Interviewer: How does a small helical binder cover exposed leucines while accommodating the charged side chains around them? That is the problem at this site on the multiphosphoryl transfer protein from Pasteurellaceae.

The target sequence is: MFQLSDNDIHLSAQATDKQQAIELVADALVKAGYVESGYLQGMLEREFQMTTYLSNGIAIPHGSLNTRHMVNKTGVQIFQFPQGINWGDGHIAYIVIGLAADSDSHLTLLRQITRLLDNEKAVKQLATTQNVKQFRALIMDDTHYSIINAESISLGVETKSLLTLTALNAEKLQQQQAVNNDFIMELLTSPALPLGKGIWLTDAVVGNQRNAIALSRAKQAFTHNSKLVQAVLTIATIDDHIHHTLTCLLDEKVQDILLTGSTEDILIALYTQPNTESAVKNSPTLIGQIPTIETIVTIQNTHGLHYRPAAILVNHIKKYNVSIAVQNLDNDSQLISAKSLIKVISLGAQKGHRLRFIATGQEAKQALEEIRKLIESGLGES

The starting minibinder is: DEDEELERLRRKMRRNYDRMMRIRERGEEDGELSEADEDEMMELQGKMALLRIMYRLAMERRARR

Backbone model:
């Protein structure tokens, strides 16, 4: 069971950017005895694969699968940044919750956090309070119902029936008192509509009791009337507080996560607000069942990866729809975004240094191969 | 704000509608829709249904003043 002590709460913290905020959180997790000292790397890799920003000023950085063995005790470290931290894509985080959890405890933590996200008054109070006991009470309040939670997500369902997936969703929504019997009757007799990629949408006009979403995903994709079925979404709506979540369902990158992600990945994807101005151009794609691909490439440039060759590399990488990070193995640099020119220059890469590129996404293999060719060609220098 | 949100939804709905109309126009030129075009048309209809729900809920919020 999730427990939160006053020692897990850090009010009035300051950091200059997302990376420093994650470093503070990782250090606190280590000092609290929840994780081993190498956990930071996993947190940075996980954030790079897909942002851990949820909504309403809350982010939940946590480790990657590769670093779960470093978790000694399940716990959290919560930081309040009253100034706000730029979390990318126009998002500002005021509350940063670092998670240390093995696979069995993640869902309990996420359930409590998702209930908080739908309480805008509580989140505003969290961002401004100087009272640790009030802060803890707002986090631990479980009287608010969330639009989507771990209990309404069913993965690995063994069926070849779209109706079975729909009925499972209906049961979950009814158990949460989100819908009544009129909703269920209309739902089960109405045609589902495809959203794409084997995701099907179902709803009803009557019997909606609160905003809620249920997702059921089959263990194996099947066909229904010669159409692919992998997952069914069932939505209940009473007002526009569900708007952000519905917007996420239209995002192709979110849809990829619905199809392949864990329950945790799905909850994060549905609570992260879309970038309203430039979000889709360079957003990373998370494919939960597809491993991260990596390569190591040696810098050939006589004068290293200074501004011009770095700009050539970064501009080329930006052409691909991938999540890609890089680190310099020869000076112990941290993993940074390969799409940030300033950060790439800060790697201090010189001739003979080995750069480790890590990529995830549909174009990851192609991007890494082109990066290798580009670097080996001298990045426009002789 | 609420006016920017409604306009964003209108633009998405308009783009979706325009794509549906281009697919229909291609089917009229070819005499039938391909299986791929039929699949895409159904998916666009599903996306449009979701956009219409969002638009209705946003309009109901605006009207509640």
């Amino acid at each position: 069971m999730f427990q939160l002590s006053d020692n897990d709460i850090h009010l009035s913290a300051q950091a200059t950017d997302k990376q420093q905020a994650i470093e503070l959180v990782a250090d606190a997790l280590v000092k609290a005895g929840y994780v081993e000292s190498g956990y930071l790397q996993g947190m940075l890799e996980r954030e790079f694969q897909m942002t851990t920003y949820l909504s309403n000023g809350i982010a939940i950085p946590h480790g990657s699968l590769n670093t779960r063995h470093m978790v000694n005790k399940t716990g959290v470290q919560i930081f309040q940044f009253p100034q706000g931290i730029n979390w990318g894509d126009g998002h500002i985080a005021y509350i940063v919750i670092g998670l240390a959890a093995d696979s069995d405890s993640h869902l309990t933590l996420l359930r409590q956090i998702t209930r908080l996200l739908d309480n805008e008054k509580a989140v505003k109070q969290l961002a401004t309070t100087q009272n640790v006991k009030q802060f803890r009470a707002l986090i631990m309040d479980d009287t608010h119902y969330s639009i989507i939670n771990a209990e309404s997500i069913s993965l690995g369902v063994e069926t070849k029936s779209l109706l079975t997936l729909t009925a499972l969703n209906a049961e979950k929504l009814q158990q949460q008192q989100a819908v009544n019997n009129d909703f269920i009757m209309e739902l089960l007799t109405s045609p589902a509509l495809p959203l794409g990629k084997g995701i099907w949408l179902t709803d009803a006009v009557v019997g909606n009791q609160r905003n809620a979403i249920a997702l059921s995903r089959a263990k194996q994709a099947f066909t229904h009337n010669s159409k692919l079925v992998q997952a069914v979404l069932t939505i209940a709506t009473i007002d526009d507080h569900i708007h952000h979540t519905l917007t996420c369902l239209l995002d192709e990158k979110v849809q990829d996560i619905l199809l392949t992600g864990s329950t945790e990945d799905i909850l994060i994807a549905l609570y992260t607000q879309p970038n309203t101005e430039s979000a889709v151009k360079n957003s990373p794609t998370l494919i939960g069942q597809i491993p991260t691909i990596e390569t190591i490439v040696t810098i050939q440039n006589t004068h290293g990866l200074h501004y011009r060759p770095a700009a050539i590399l970064v501009n080329h990488i930006k052409k691909y729809n991938v999540s890609i990070a890089v680190q310099n193995l020869d000076n112990d640099s941290q993993l940074i975004s390969a799409k940030s020119l300033i950060k790439v220059i800060s790697l201090g890469a010189q001739k003979g240094h080995r750069l480790r590129f890590i990529a995830t996404g549909q174009e990851a293999k192609q991007a890494l191969e082109e990066i290798r060719k580009l670097i080996e060609s001298g990045l426009g220098e002789s | 704000d609420e006016d920017e949100e409604l306009e964003r939804l209108r633009r998405k709905m308009r783009r979706n509608y325009d794509r549906m109309m281009r697919i229909r126009e291609r089917g009229e030129e070819d005499g039938e829709l391909s299986e791929a075009d039929e699949d895409e048309m159904m998916e666009l209809q599903g996306k449009m249904a979701l956009l219409r729900i969002m638009y209705r809920l946003a309009m109901e919020r605006r009207a509640r003043r």

Designer: Every structure and binding outcome here is a prediction, with no affinity measurement behind it. The binder has 65 residues, so higher numbers belong to the target. Its second helix makes most of the starting interface, laying L50, L51 and M54 against a target patch that includes L201, L246 and L250. On either side, binder D39 and R61 form salt bridges with target K227 and D240.

Interviewer: With that design as the incumbent, what does K47M do?

Designer: Predicted binding is reduced. Binder K47 rests against target L250, and methionine keeps a long side chain while dropping the charge. The charge may matter, but the variant has no reliable pose to confirm that.

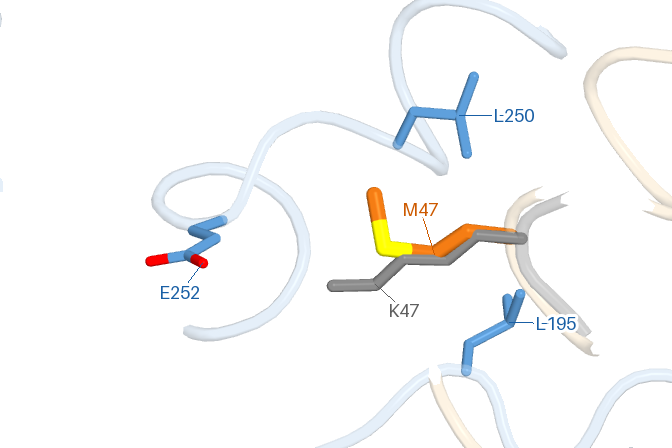
K47M is overlaid on the incumbent's pose near target L195, L250 and E252, with the old side chain gray, the new one orange and target residues blue. Throughout, dashed lines are the polar contacts of just the one model drawn; some don't hold up in repeat predictions, and the text doesn't count them.

Interviewer: What about L9I, K47E and L51V together?

Designer: That variant is predicted to bind worse. In the incumbent, L9 on the first helix grazes target H243, while K47 and L51 both meet L250. Reversing a charge or shortening a side chain could disturb that packing, but the new contacts are uncertain and no edit is isolated.

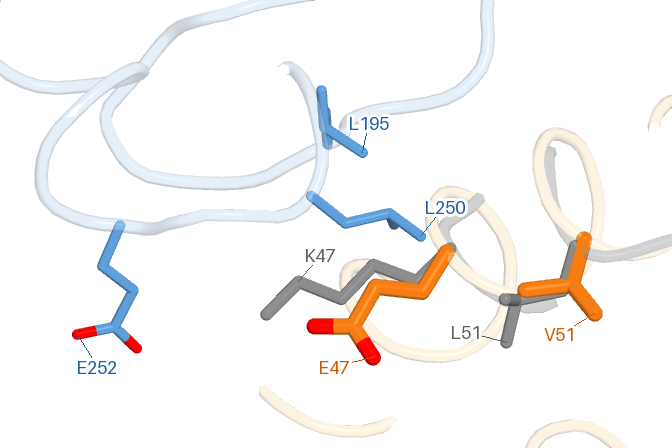
K47E and L51V are shown with target L195, L250 and E252.

Interviewer: And L50F alone?

Designer: Predicted binding is weaker. Binder L50 nestles among target L201, L249 and L250. The variant cannot be placed confidently, though a plausible reading is that a rigid aromatic ring fits poorly between those leucines.

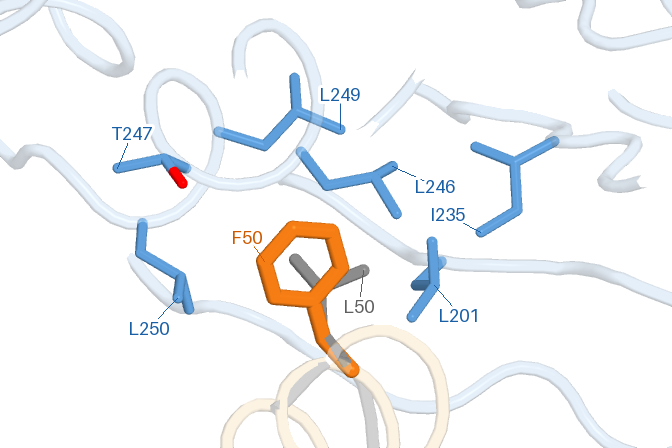
L50F is overlaid on the incumbent's pose among target L201, L246, L249 and L250.

Interviewer: How do Q45D, K47M and L50M fare?

Designer: They reduce predicted binding. Binder Q45 only brushes target L193, whereas K47 and L50 lie on the leucine patch. No dependable pose emerges. K47M is unfavorable by itself, so this says little about methionine at position 50.

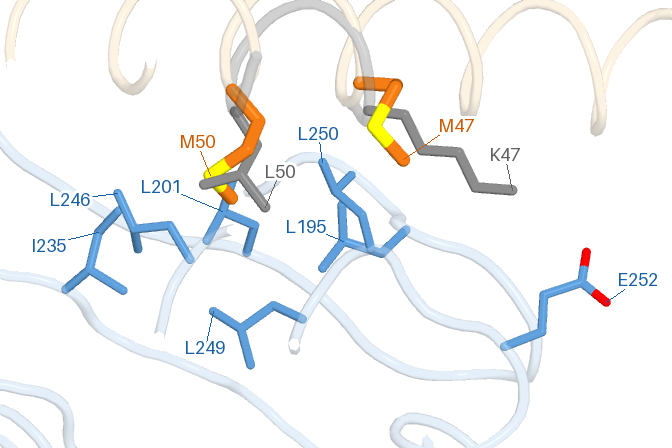
L50M and K47M are overlaid on the incumbent's pose near target L195, L201 and L250.

Interviewer: What happens with M42S, R56H and R61V?

Designer: Predicted binding is again weaker. Binder M42 covers target P194, R56 skims T237, and R61 pairs with D240. Serine offers less nonpolar surface and valine cannot form a salt bridge. Either could contribute, but the variant's placement is unresolved.

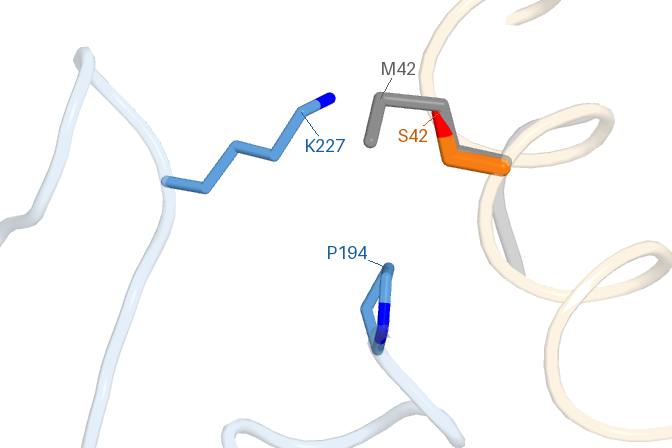
M42S is shown beside target P194 and K227.

Interviewer: And E43T, K47M and M54L?

Designer: This combination is predicted to bind worse, so the starting design remains the incumbent. There, E43 lies against target G196, K47 against L250, and M54 against H243 and L246. With no trustworthy new pose and K47M present again, the other edits cannot be judged separately.

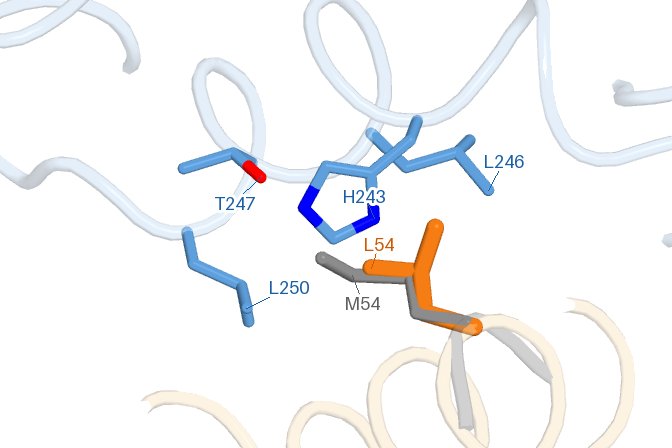
M54L is overlaid on the incumbent's pose near target H243, L246, T247 and L250.

Interviewer: What does A49R do?

Designer: Predicted binding is greatly improved. Alanine at this second-helix position scarcely reaches target L193. Arginine lies along L193 and L201 and forms a salt bridge with D203. It seems suited to the border of the patch, with a hydrocarbon stem for the leucines and a charged tip for the aspartate. This variant becomes the incumbent.

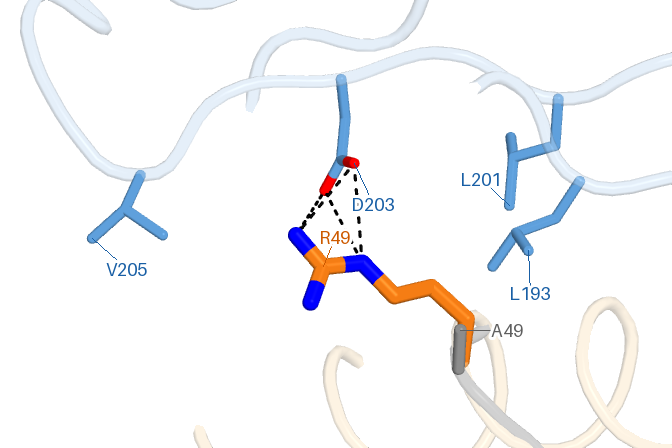
A49R is shown with the old binder overlaid on the new pose, near target L193, L201, D203 and V205.

Interviewer: On that background, what about M42I, L50F and M54F?

Designer: Predicted binding is far weaker. In the incumbent, M42 contacts target P194 and K227, L50 contacts L195, L201 and L250, and M54 contacts H243 and L246. The variant has no convincing pose. Crowding by the rings would fit the earlier L50F result, though any of the edits could contribute.

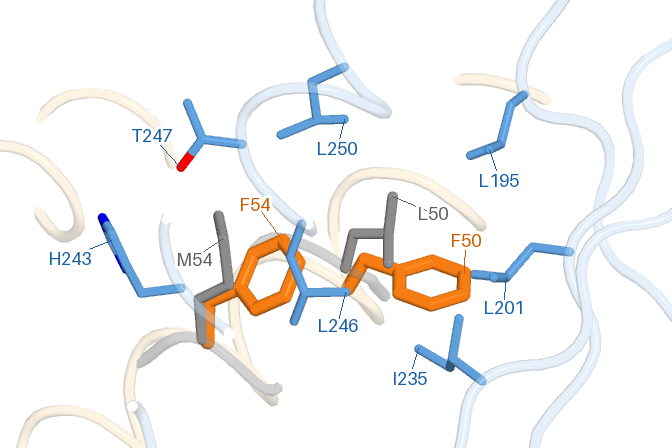
L50F and M54F are overlaid on the incumbent's pose near target L201, H243, L246 and L250.

Interviewer: How about E5R, Y17R and R49Q?

Designer: Predicted binding is essentially unchanged, and the incumbent stays. Binder Q49 still lies along target L193 and L201, with a hydrogen bond to D203 replacing the salt bridge. On the first helix, R5 trades a hydrogen bond to H243 for a salt bridge with D240, while position 17 makes no lasting contact either way. A neutral polar tip may suffice at 49, unless R5 is offsetting a loss.

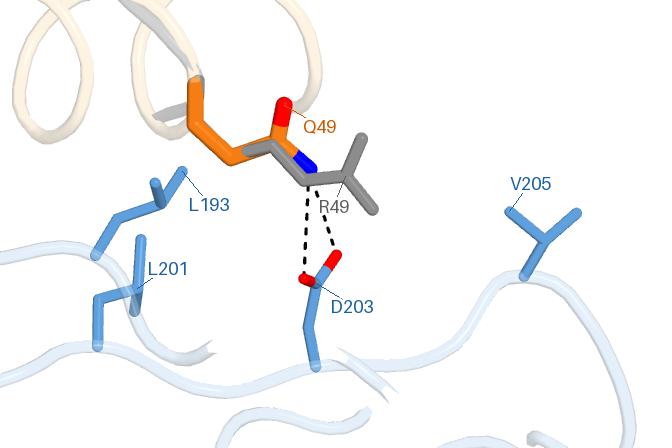
R49Q is shown with target L193, L201, D203 and V205.

Interviewer: And G46F?

Designer: It is predicted to bind much worse. Binder G46 lightly touches target L193, P194, L195 and L201. Having no side chain probably lets the helix approach that strand surface closely, leaving no room for a ring. The variant yields no reliable pose.

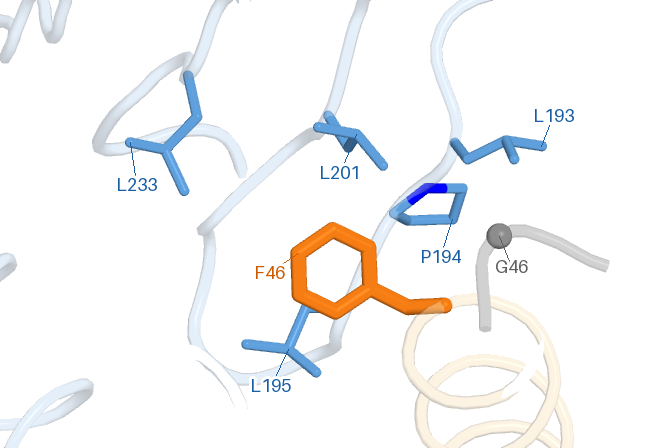
G46F is shown with target L193, P194, L195 and L201.

Interviewer: What comes of E5T, E43I and L50I?

Designer: Predicted binding is stronger, and all three edits enter the incumbent. Binder I50 keeps the contacts with target L195, L201 and L250 and adds L246. I43 covers P194, L195 and G196 as glutamate does, but without a charge, while T5 gives up the hydrogen bond to H243. Elsewhere, the backbone of binder M54 gains a hydrogen bond to H243, L57 reaches I238, and K47 leaves L195. A better nonpolar fit is plausible, but no single edit can take the credit.

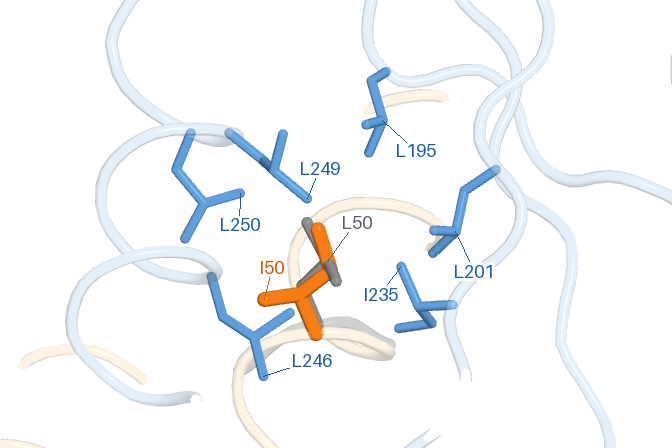
L50I is shown among target L195, L201, L246 and L250.

Interviewer: What about T5R, R15A and M42A?

Designer: Predicted binding stays about the same, so these are not kept. Binder R5 presses against target H243 and pairs with D240, A42 keeps P194 but loses K227, and position 15 remains without steady contact. Binder L9 and M54 gain packing on H243 and T247 respectively, while the M54 backbone hydrogen bond and the L57 contact with I238 disappear. Gains and losses may cancel.

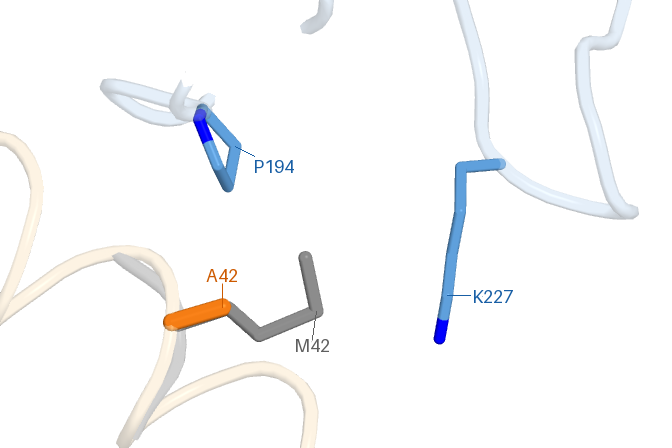
M42A is shown beside target P194 and K227.

Interviewer: And Q45V, K47F and M54E?

Designer: Predicted binding is sharply reduced. Binder V45 settles onto target L193, and F47 touches L195 as well as L250, but the pose shifts and L57 loses I238. E54 still meets L246 and hydrogen bonds to H243, yet no longer packs against that histidine. A carboxylate beside leucine may be costly to strip of water, although that edit is not isolated.

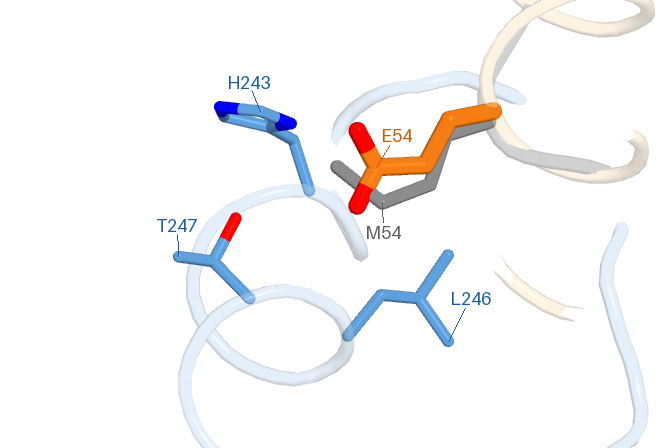
M54E is shown with target H243, L246 and T247.

Interviewer: What does Q45F do alone?

Designer: It leaves predicted binding about the same, and the incumbent stands. Like glutamine, phenylalanine only grazes target L193, so its nonpolar surface apparently has little to cover.

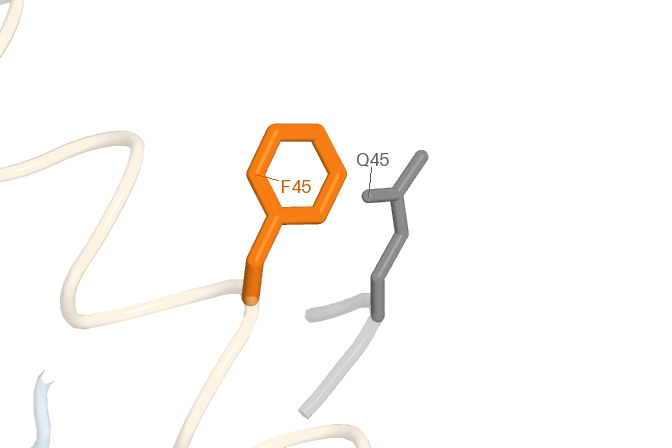
Q45F is shown with no target residue close enough to draw.

Interviewer: And R49K?

Designer: Predicted binding is effectively unchanged, so arginine stays. Lysine preserves the packing on target L193 and L201 and the salt bridge with D203, which it also leans against, while binder L57 loses I238. Either long, positive side chain seems to serve.

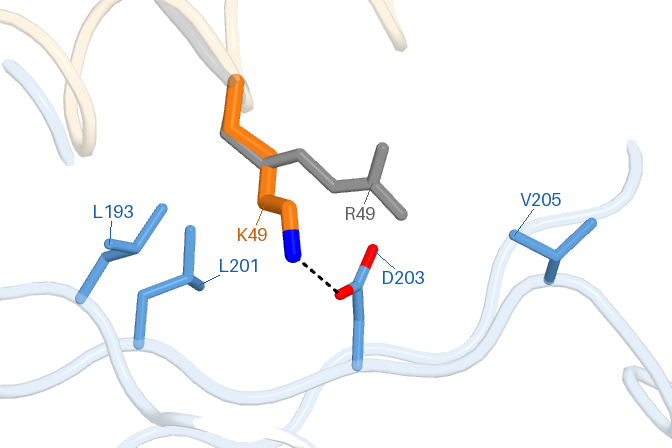
R49K is shown with target L193, L201, D203 and V205.

Interviewer: Which design is best overall?

Designer: The one carrying E5T, E43I, A49R and L50I, which is predicted to bind far better than the start, with a confidently modelled interface.

Its sequence is: DEDETLERLRRKMRRNYDRMMRIRERGEEDGELSEADEDEMMILQGKMRILRIMYRLAMERRARR

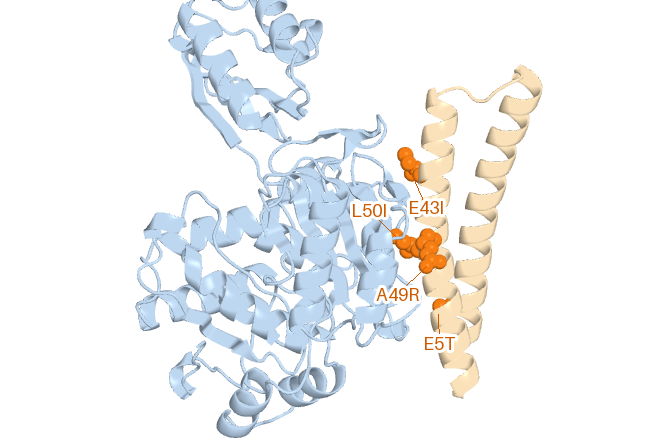
The final complex is shown with the target pale blue, the binder pale orange and side chains that differ from the start as orange spheres.

Interviewer: So what does this target want from a binder?

Designer: The predictions favor a helix with a nonpolar, nonaromatic center: binder I43, I50, L51 and M54 over the target's leucine patch and its rim, continued by I53 and L57 near T237. Binder D39 and R61 supply flanking salt bridges, though neither is tested alone. The clearest preference is at position 49, for a long side chain that crosses target L193 and L201 and offers D203 a positive, or perhaps simply hydrogen-bonding, tip.

They also favor keeping binder G46 and K47, and avoiding phenylalanine at 46 or 50. Less certainly, they argue against an acid at 54. Position 45 accepts a ring without predicted benefit, so added hydrophobic bulk appears useful only where the target has a surface that fits it.